The target was an organic hydroperoxide resistance transcriptional regulator from Alphaproteobacteria: MDRSLTTDDLLCFSVYAVNHAISRLYRPLLAPLGLTYPQYLVLVALWDRDQRRVNDLGAELQLDSNTLTPLLKRMEAAGLVTRQRNPEDERSLIVTLTAKGRDLQSHAGALTTCVQDAMGEDLDELAALRDRLHALRDRLEQQ

The starting binder was an antibody Fv: VH: QVQLVQSGAEVKKPGASVKVSCKAFGYNFLKDVIHWVRQAPGQGLEWVGWIYPKINMINYAQKFQGRVTMTRDTSISTAYMELSRLRSDDTAVYYCARAPAGERIAKIWGQGTMVTVSS VL: DIQMTQSPSSVSASVGDRVTIACRASESIDNNLNWYQQRPGKAPQLLIYAASNLASGVPSRFSGSGSGTDFTLTINSLQPEDFATYYCQQYELFTITFGGGTKLEIK

A model of the two together, with the target as the first chain:
Amino acid sequence: MDRSLTTDDLLCFSVYAVNHAISRLYRPLLAPLGLTYPQYLVLVALWDRDQRRVNDLGAELQLDSNTLTPLLKRMEAAGLVTRQRNPEDERSLIVTLTAKGRDLQSHAGALTTCVQDAMGEDLDELAALRDRLHALRDRLEQQ
Amino acid sequence: QVQLVQSGAEVKKPGASVKVSCKAFGYNFLKDVIHWVRQAPGQGLEWVGWIYPKINMINYAQKFQGRVTMTRDTSISTAYMELSRLRSDDTAVYYCARAPAGERIAKIWGQGTMVTVSS
Amino acid sequence: DIQMTQSPSSVSASVGDRVTIACRASESIDNNLNWYQQRPGKAPQLLIYAASNLASGVPSRFSGSGSGTDFTLTINSLQPEDFATYYCQQYELFTITFGGGTKLEIK
Repeated sequence: MDRSLTTDDLLCFSVYAVNHAISRLYRPLLAPLGLTYPQYLVLVALWDRDQRRVNDLGAELQLDSNTLTPLLKRMEAAGLVTRQRNPEDERSLIVTLTAKGRDLQSHAGALTTCVQDAMGEDLDELAALRDRLHALRDRLEQQ
Repeated sequence: QVQLVQSGAEVKKPGASVKVSCKAFGYNFLKDVIHWVRQAPGQGLEWVGWIYPKINMINYAQKFQGRVTMTRDTSISTAYMELSRLRSDDTAVYYCARAPAGERIAKIWGQGTMVTVSS
Repeated sequence: DIQMTQSPSSVSASVGDRVTIACRASESIDNNLNWYQQRPGKAPQLLIYAASNLASGVPSRFSGSGSGTDFTLTINSLQPEDFATYYCQQYELFTITFGGGTKLEIK
């Protein structure tokens, strides 16, 4: 059988396409809050653990400095976070939630429910998929 | 034709509650945010809050936190605003207005609902 | 919350005049500002969005300018139908605040 390779045959394209679909799902949900998807991810990370070094936040979110720095500046201008010099290392910046940024956490439940419903209602299956994606990420990062 | 139609005028005593309805026609109720804005007689516009009916995401102005409840019934494309523990200074016309979720621009306004609070 | 200050609170003008209305935000809102017109007994109507963009159907004699904290609505060659109250409105992030309004009256 001489069938040509298509993008549907590639696991890497399947992952790319799901990521794109997730971004499109979040865009209209976040618009009433004035947030982009990357900004929302920054908030999620800070809601879990506040007062983070910029470099550590970038590593967790897989965002380089060319993307993260302008994004954080916009979030600071919107009053969601502050960026202050690290008292233990003046060359690094600490990102801290403002009260406004923390208060947005009250909307996270509605967003999470809507996104989970869009992905399917079987929470065990979604958790298993997440764990397999984490394993793949870890394997690829060891190359 | 796109429009928002609100429930009729209400007269209430101090301490009571009022529930104003806002029914959407001619567009997809789930694509827009519904804002509630009030205007006391001879006064300016005051934002009360918004609801995003698609996911029941709600945000209230700080002044009204604890006294206002916004709900919706997606099966009849209707948003509701309930204000409790009414005072005489809650006397106002209450408007609903729609803004597309991605635009945050209130292009369509309801006709307004007069709520009078008097002893 | 972000405070919005409009000035003047009222202005008297004649048909054909140029009128300027100012709106100041207590903190930067970039260009996240709308202008509304409200005629007596009517709901507000959108005039300008994102500080400077005319809403559909709005005459070109209306214009908006500004960014950050200082904004201006200008009406060139005032017409009889322009006598109304004008409100600015910020929509930074997820909250909304209106200015106090400017009543435009015929001289």

The site was largely helical and centered on target L29, P32 and L33, with K100, L104, H107, L111 and C114 alongside. Heavy-chain V33, W50, Y52, M57 and A101 gathered around target P32, while light-chain L93 and F94 lay against target K100. Residues are numbered sequentially along each chain, not by an antibody scheme. All structures and changes in binding were computed, and none was measured in the laboratory.

The first candidate was heavy-chain I58→S/A101→L. I58 had only grazed target H107, and A101 had rested on target P32. This binder was predicted to bind far more weakly than the parent sequence, the best design so far, and was set aside. It had no reliable pose. Leucine may have crowded the proline, or serine may have loosened the loop, but the effects could not be separated.

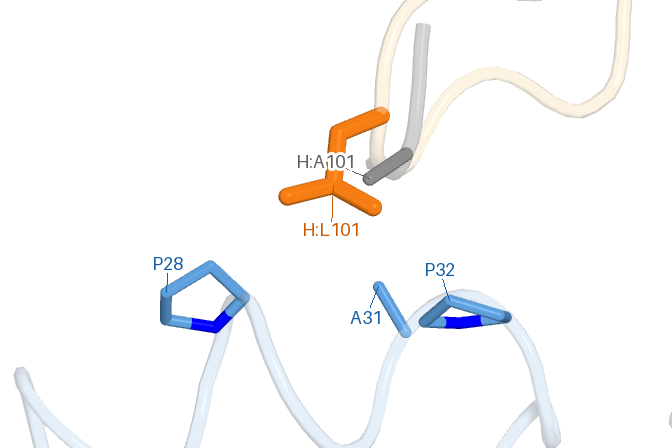
Heavy-chain A101→L is shown with target P28, A31 and P32, with the old side chain gray, the new one orange and target residues blue. These views use one predicted model apiece and draw its polar contacts as dashes; only those that persist from model to model count as bonds in the text.

In heavy-chain Y52→R/K54→L, both original residues had touched target L29, and Y52 had also met P32. With these changes, the Fv was modelled as a far looser partner, and the parent sequence stood. No dependable complex emerged. A charged arginine plausibly suited this nonpolar patch less than an aromatic ring did, although the leucine could also have been responsible.

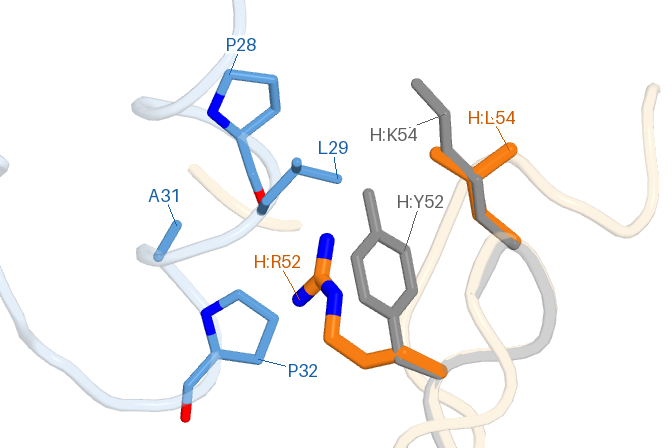
Heavy-chain Y52→R/K54→L is laid onto the earlier pose beside target P28, L29, A31 and P32.

Light-chain F94→P replaced a CDR-L3 ring that had lain against target L33, K100 and L104. The candidate behaved as an improved binder in the prediction and became the parent sequence. Proline kept the contacts with L33 and L104, while neighboring light-chain L93 traded its packing against target L80 and K100 for a backbone hydrogen bond to K100. Proline restricts the backbone, so it may have held the loop in a suitable shape.

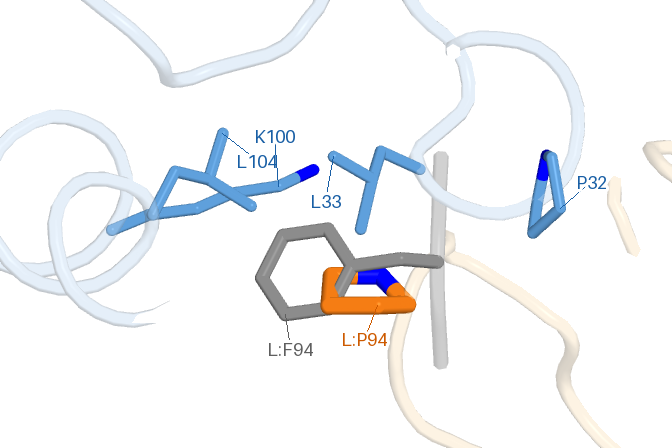
Light-chain F94→P is shown with target P32, L33, K100 and L104.

Heavy-chain K54→G removed a CDR-H2 side chain that had leaned on target L29. The change was expected to lower affinity and was not kept. Glycine made no lasting contact. The nonpolar stem of lysine may have helped cover the leucine, or glycine may have left the loop too flexible.

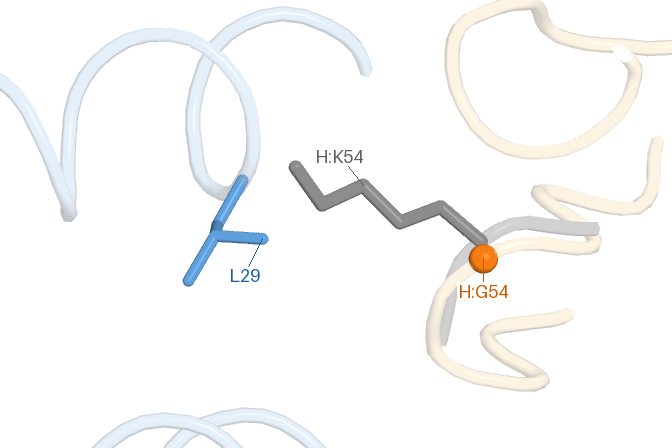
Heavy-chain K54→G is shown with target L29.

The next candidate was heavy-chain G102→E/light-chain I96→Y. The glycine, in CDR-H3, had just brushed target A31, and the isoleucine, in CDR-L3, had made no consistent contact. Once both changes were introduced, predicted binding improved, and both were carried forward. E102 packed against target R27 and P28 and formed a salt bridge with R27, whereas Y96 had no steady partner in this model. The charge pair offered a likely explanation, but this candidate alone could not assign the credit.

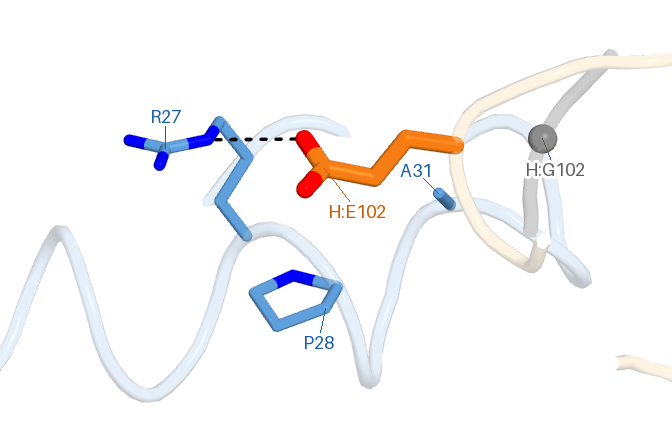
Heavy-chain G102→E is shown with target R27, P28 and A31, with the old binder laid onto the new pose.

Heavy-chain E102→Y then replaced the glutamate that met target R27 and P28. Relative to the parent sequence, it seemed to disfavor complex formation in the model, so glutamate stayed. Tyrosine touched the same residues but could not form the salt bridge, which suggested that the negative charge mattered beyond simple packing.

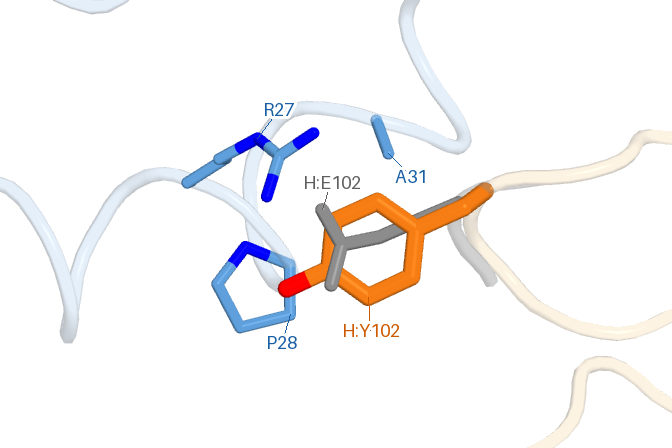
Heavy-chain E102→Y is shown with target R27, P28 and A31.

Heavy-chain I55→W was evaluated at a CDR-H2 position that had contacted target L29 and C114. This candidate was computed to bind far more weakly and was discarded. It could not be placed on the target with confidence. Both side chains are hydrophobic, so the likely difficulty was fitting a broad indole into a space that had accommodated isoleucine.

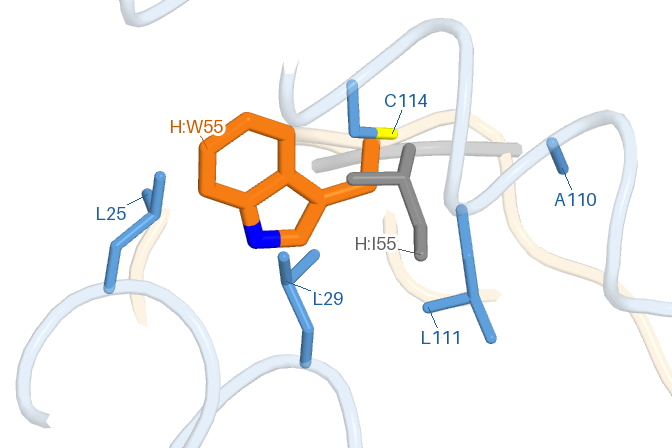
Heavy-chain I55→W is shown with target L25, L29, A110, L111 and C114.

Heavy-chain E102→F/light-chain P94→I altered both the glutamate paired with target R27 and the proline resting on target L33 and L104. The resulting Fv was predicted to be a looser partner, and neither change was retained. F102 touched target R27, P28 and A31 without a salt bridge, and I94 kept the proline's contacts. Some packing was gained elsewhere, but heavy-chain N59 lost a hydrogen bond to target H107. The missing charge probably contributed, as with tyrosine, though a less constrained light-chain loop might have too.

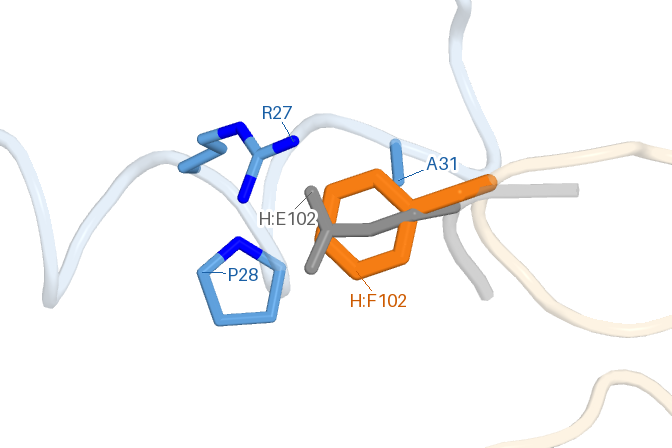
Heavy-chain E102→F is shown with target R27, P28 and A31.

Light-chain L93→G replaced a leucine that had packed against target L33 and G34 and bonded through its backbone to K100. The candidate behaved as a better binder in the model and became the parent sequence. Glycine only skimmed target P32, L33, G34 and K100. In the heavy chain, however, A101 gained contact with target P28, and R104 with target A31 and P32, although K54 and M57 lost some packing. Glycine's small size or backbone freedom may have let CDR-H3 settle closer to the target.

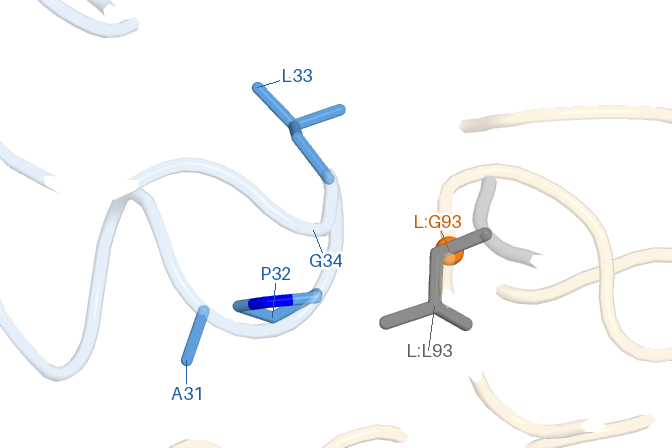
Light-chain L93→G is shown with target A31, P32, L33 and G34.

Light-chain Y96→I restored the starting residue. In the current parent sequence, the tyrosine lay against target P32 and hydrogen-bonded to its backbone. The change was expected to reduce affinity and was dropped. Isoleucine made no stable contact, and the bond from heavy-chain N59 to target H107 disappeared. New hydrogen bonds from heavy-chain R104 to the target backbone apparently could not make up for these losses.

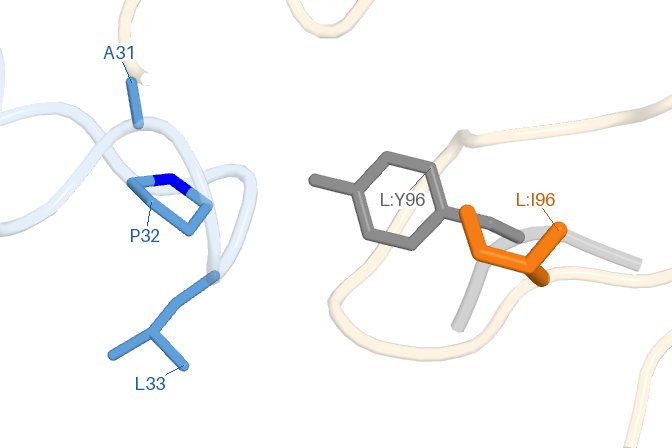
Light-chain Y96→I is shown with target A31, P32 and L33.

Light-chain G93→S added a small polar side chain where glycine had lightly touched the surface around target L33. With serine introduced, predicted binding weakened, and glycine was retained. Serine packed against L33 and hydrogen-bonded to the backbone of target P32, but light-chain Y96 lost its own bond there. The new interaction may simply have displaced a more useful one.

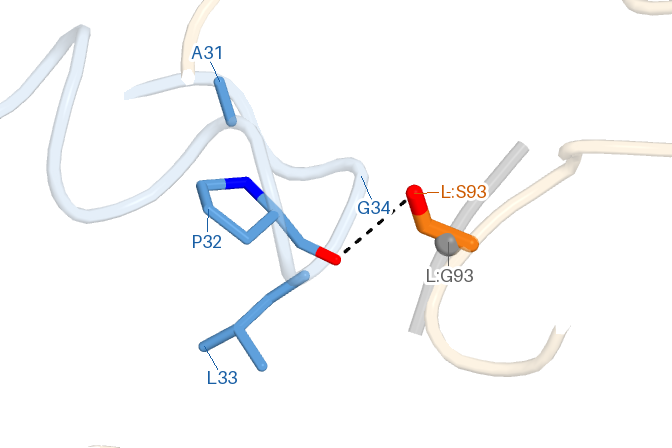
Light-chain G93→S is shown with target A31, P32, L33 and G34.

Light-chain P94→L exchanged the proline on target L33 and L104 for another nonpolar residue. Compared with the parent sequence, it appeared to make the computed complex less favorable and was rejected. Leucine reached the same residues, but heavy-chain packing shifted toward target L29 and P32 and away from H107 and L111. This was consistent with proline shaping the loop as well as supplying a hydrophobic surface.

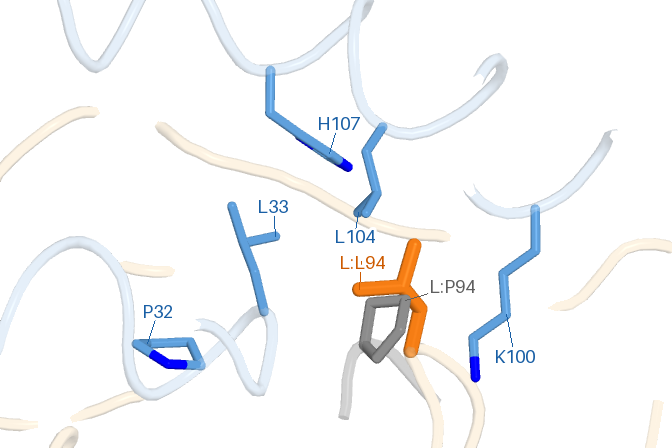
Light-chain P94→L is shown with target P32, L33, K100, L104 and H107.

Light-chain Y96→V was evaluated next, replacing the ring and hydroxyl that engaged target P32. This binder was predicted to bind more weakly, so tyrosine remained. Valine had no persistent contact, although heavy-chain A101 and R104 picked up interactions with P32. Like isoleucine, it was probably too short, and its side chain could donate no hydrogen bond.

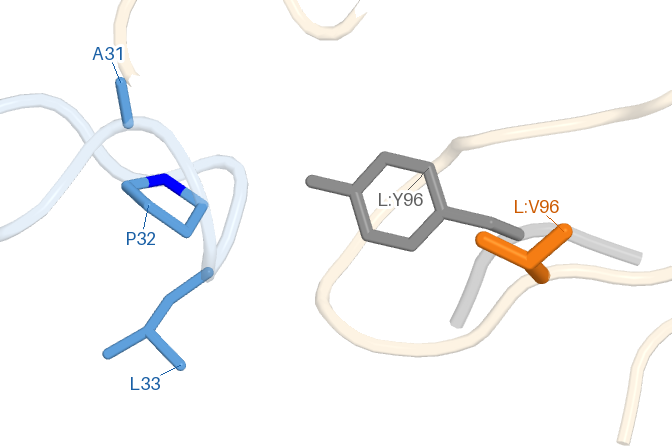
Light-chain Y96→V is shown with target A31, P32 and L33.

Light-chain P94→W put a large aromatic group where proline had met target L33 and L104. So engineered, the Fv was a looser partner in the prediction and was not pursued. Tryptophan kept those contacts and added target L80 and K100, but heavy-chain M57 and N59 lost their packing against target L111 and H107, respectively. A broader local footprint seemed to come at the expense of the fit elsewhere.

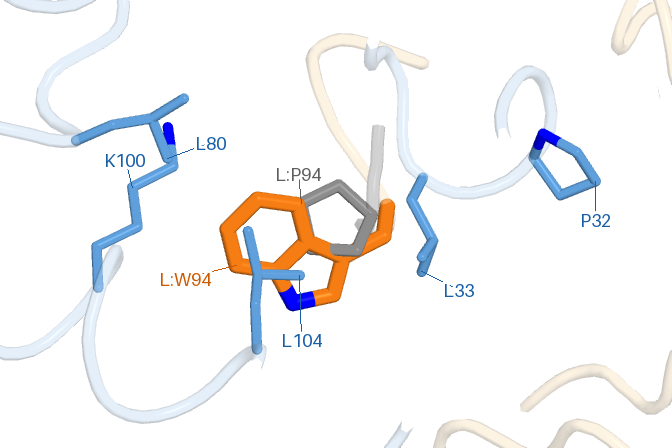
Light-chain P94→W is shown with target P32, L33, L80, K100 and L104.

Heavy-chain R104→F replaced the CDR-H3 arginine lying across target A31 and P32. In the model, the candidate behaved as a severely compromised binder, and arginine was kept. Phenylalanine touched the same residues, and the only loss was between heavy-chain Y52 and target P28. The contacts did not explain so large an effect.

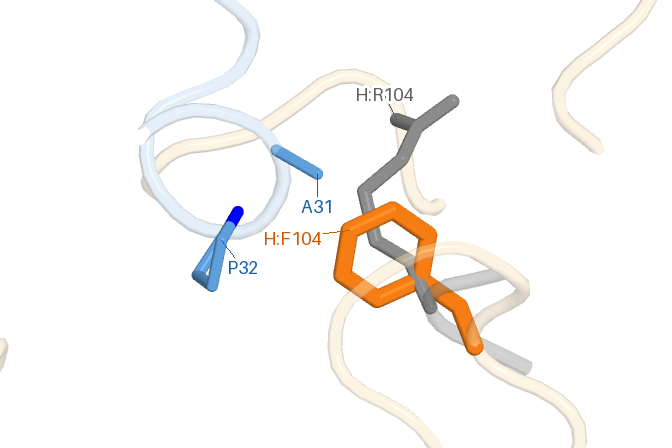
Heavy-chain R104→F is shown with target A31 and P32.

Light-chain Y96→W substituted a larger aromatic residue for the tyrosine bonded to target P32. The change was expected to lower affinity, and the parent sequence stood. Tryptophan found no steady contact, and heavy-chain N59 again lost its hydrogen bond to target H107. Aromatic character alone appeared insufficient, pointing to the shape of tyrosine and the placement of its hydroxyl.

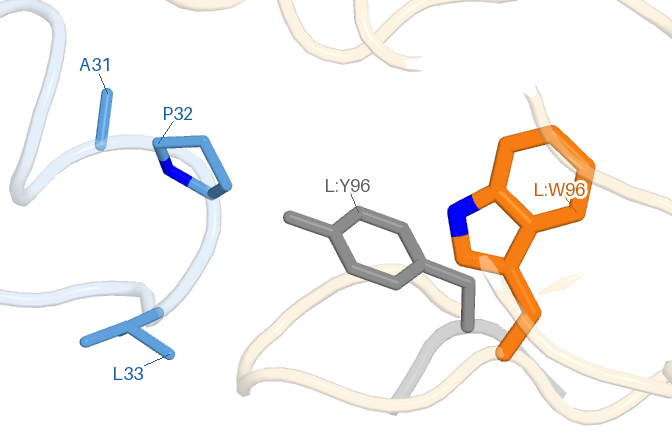
Light-chain Y96→W is shown with target A31, P32 and L33.

The best design combined heavy-chain G102→E with light-chain L93→G/F94→P/I96→Y. It had a confidently modelled interface and was predicted to bind far better than the starting Fv: VH: QVQLVQSGAEVKKPGASVKVSCKAFGYNFLKDVIHWVRQAPGQGLEWVGWIYPKINMINYAQKFQGRVTMTRDTSISTAYMELSRLRSDDTAVYYCARAPAEERIAKIWGQGTMVTVSS VL: DIQMTQSPSSVSASVGDRVTIACRASESIDNNLNWYQQRPGKAPQLLIYAASNLASGVPSRFSGSGSGTDFTLTINSLQPEDFATYYCQQYEGPTYTFGGGTKLEIK

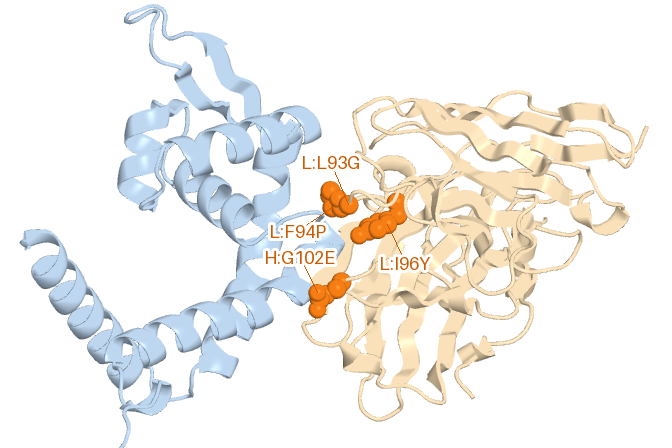
The final complex is shown with the target pale blue, the binder pale orange and the side chains that differ from the start as orange spheres.

Overall, the predictions favored a close-fitting, largely nonpolar cover for target L29, P32 and L33, built from aromatic heavy-chain W50 and Y52 and aliphatic V33, I55 and M57. Polar contacts surrounded it: heavy-chain E102 paired with target R27, light-chain E27 paired with target K100, and heavy-chain N59 hydrogen-bonded to target H107. Among the residues compared, the heavy chain fared best with an acid at 102, arginine at 104 and lysine at 54. The light chain fared best with glycine at 93, proline at 94 and a tyrosine at 96 able to reach the backbone of target P32. The predictions argued against tryptophan at heavy-chain 55 or light-chain 94 and 96, and against trading the charged CDR-H3 residues for aromatic ones, even when the replacement touched as much of the target.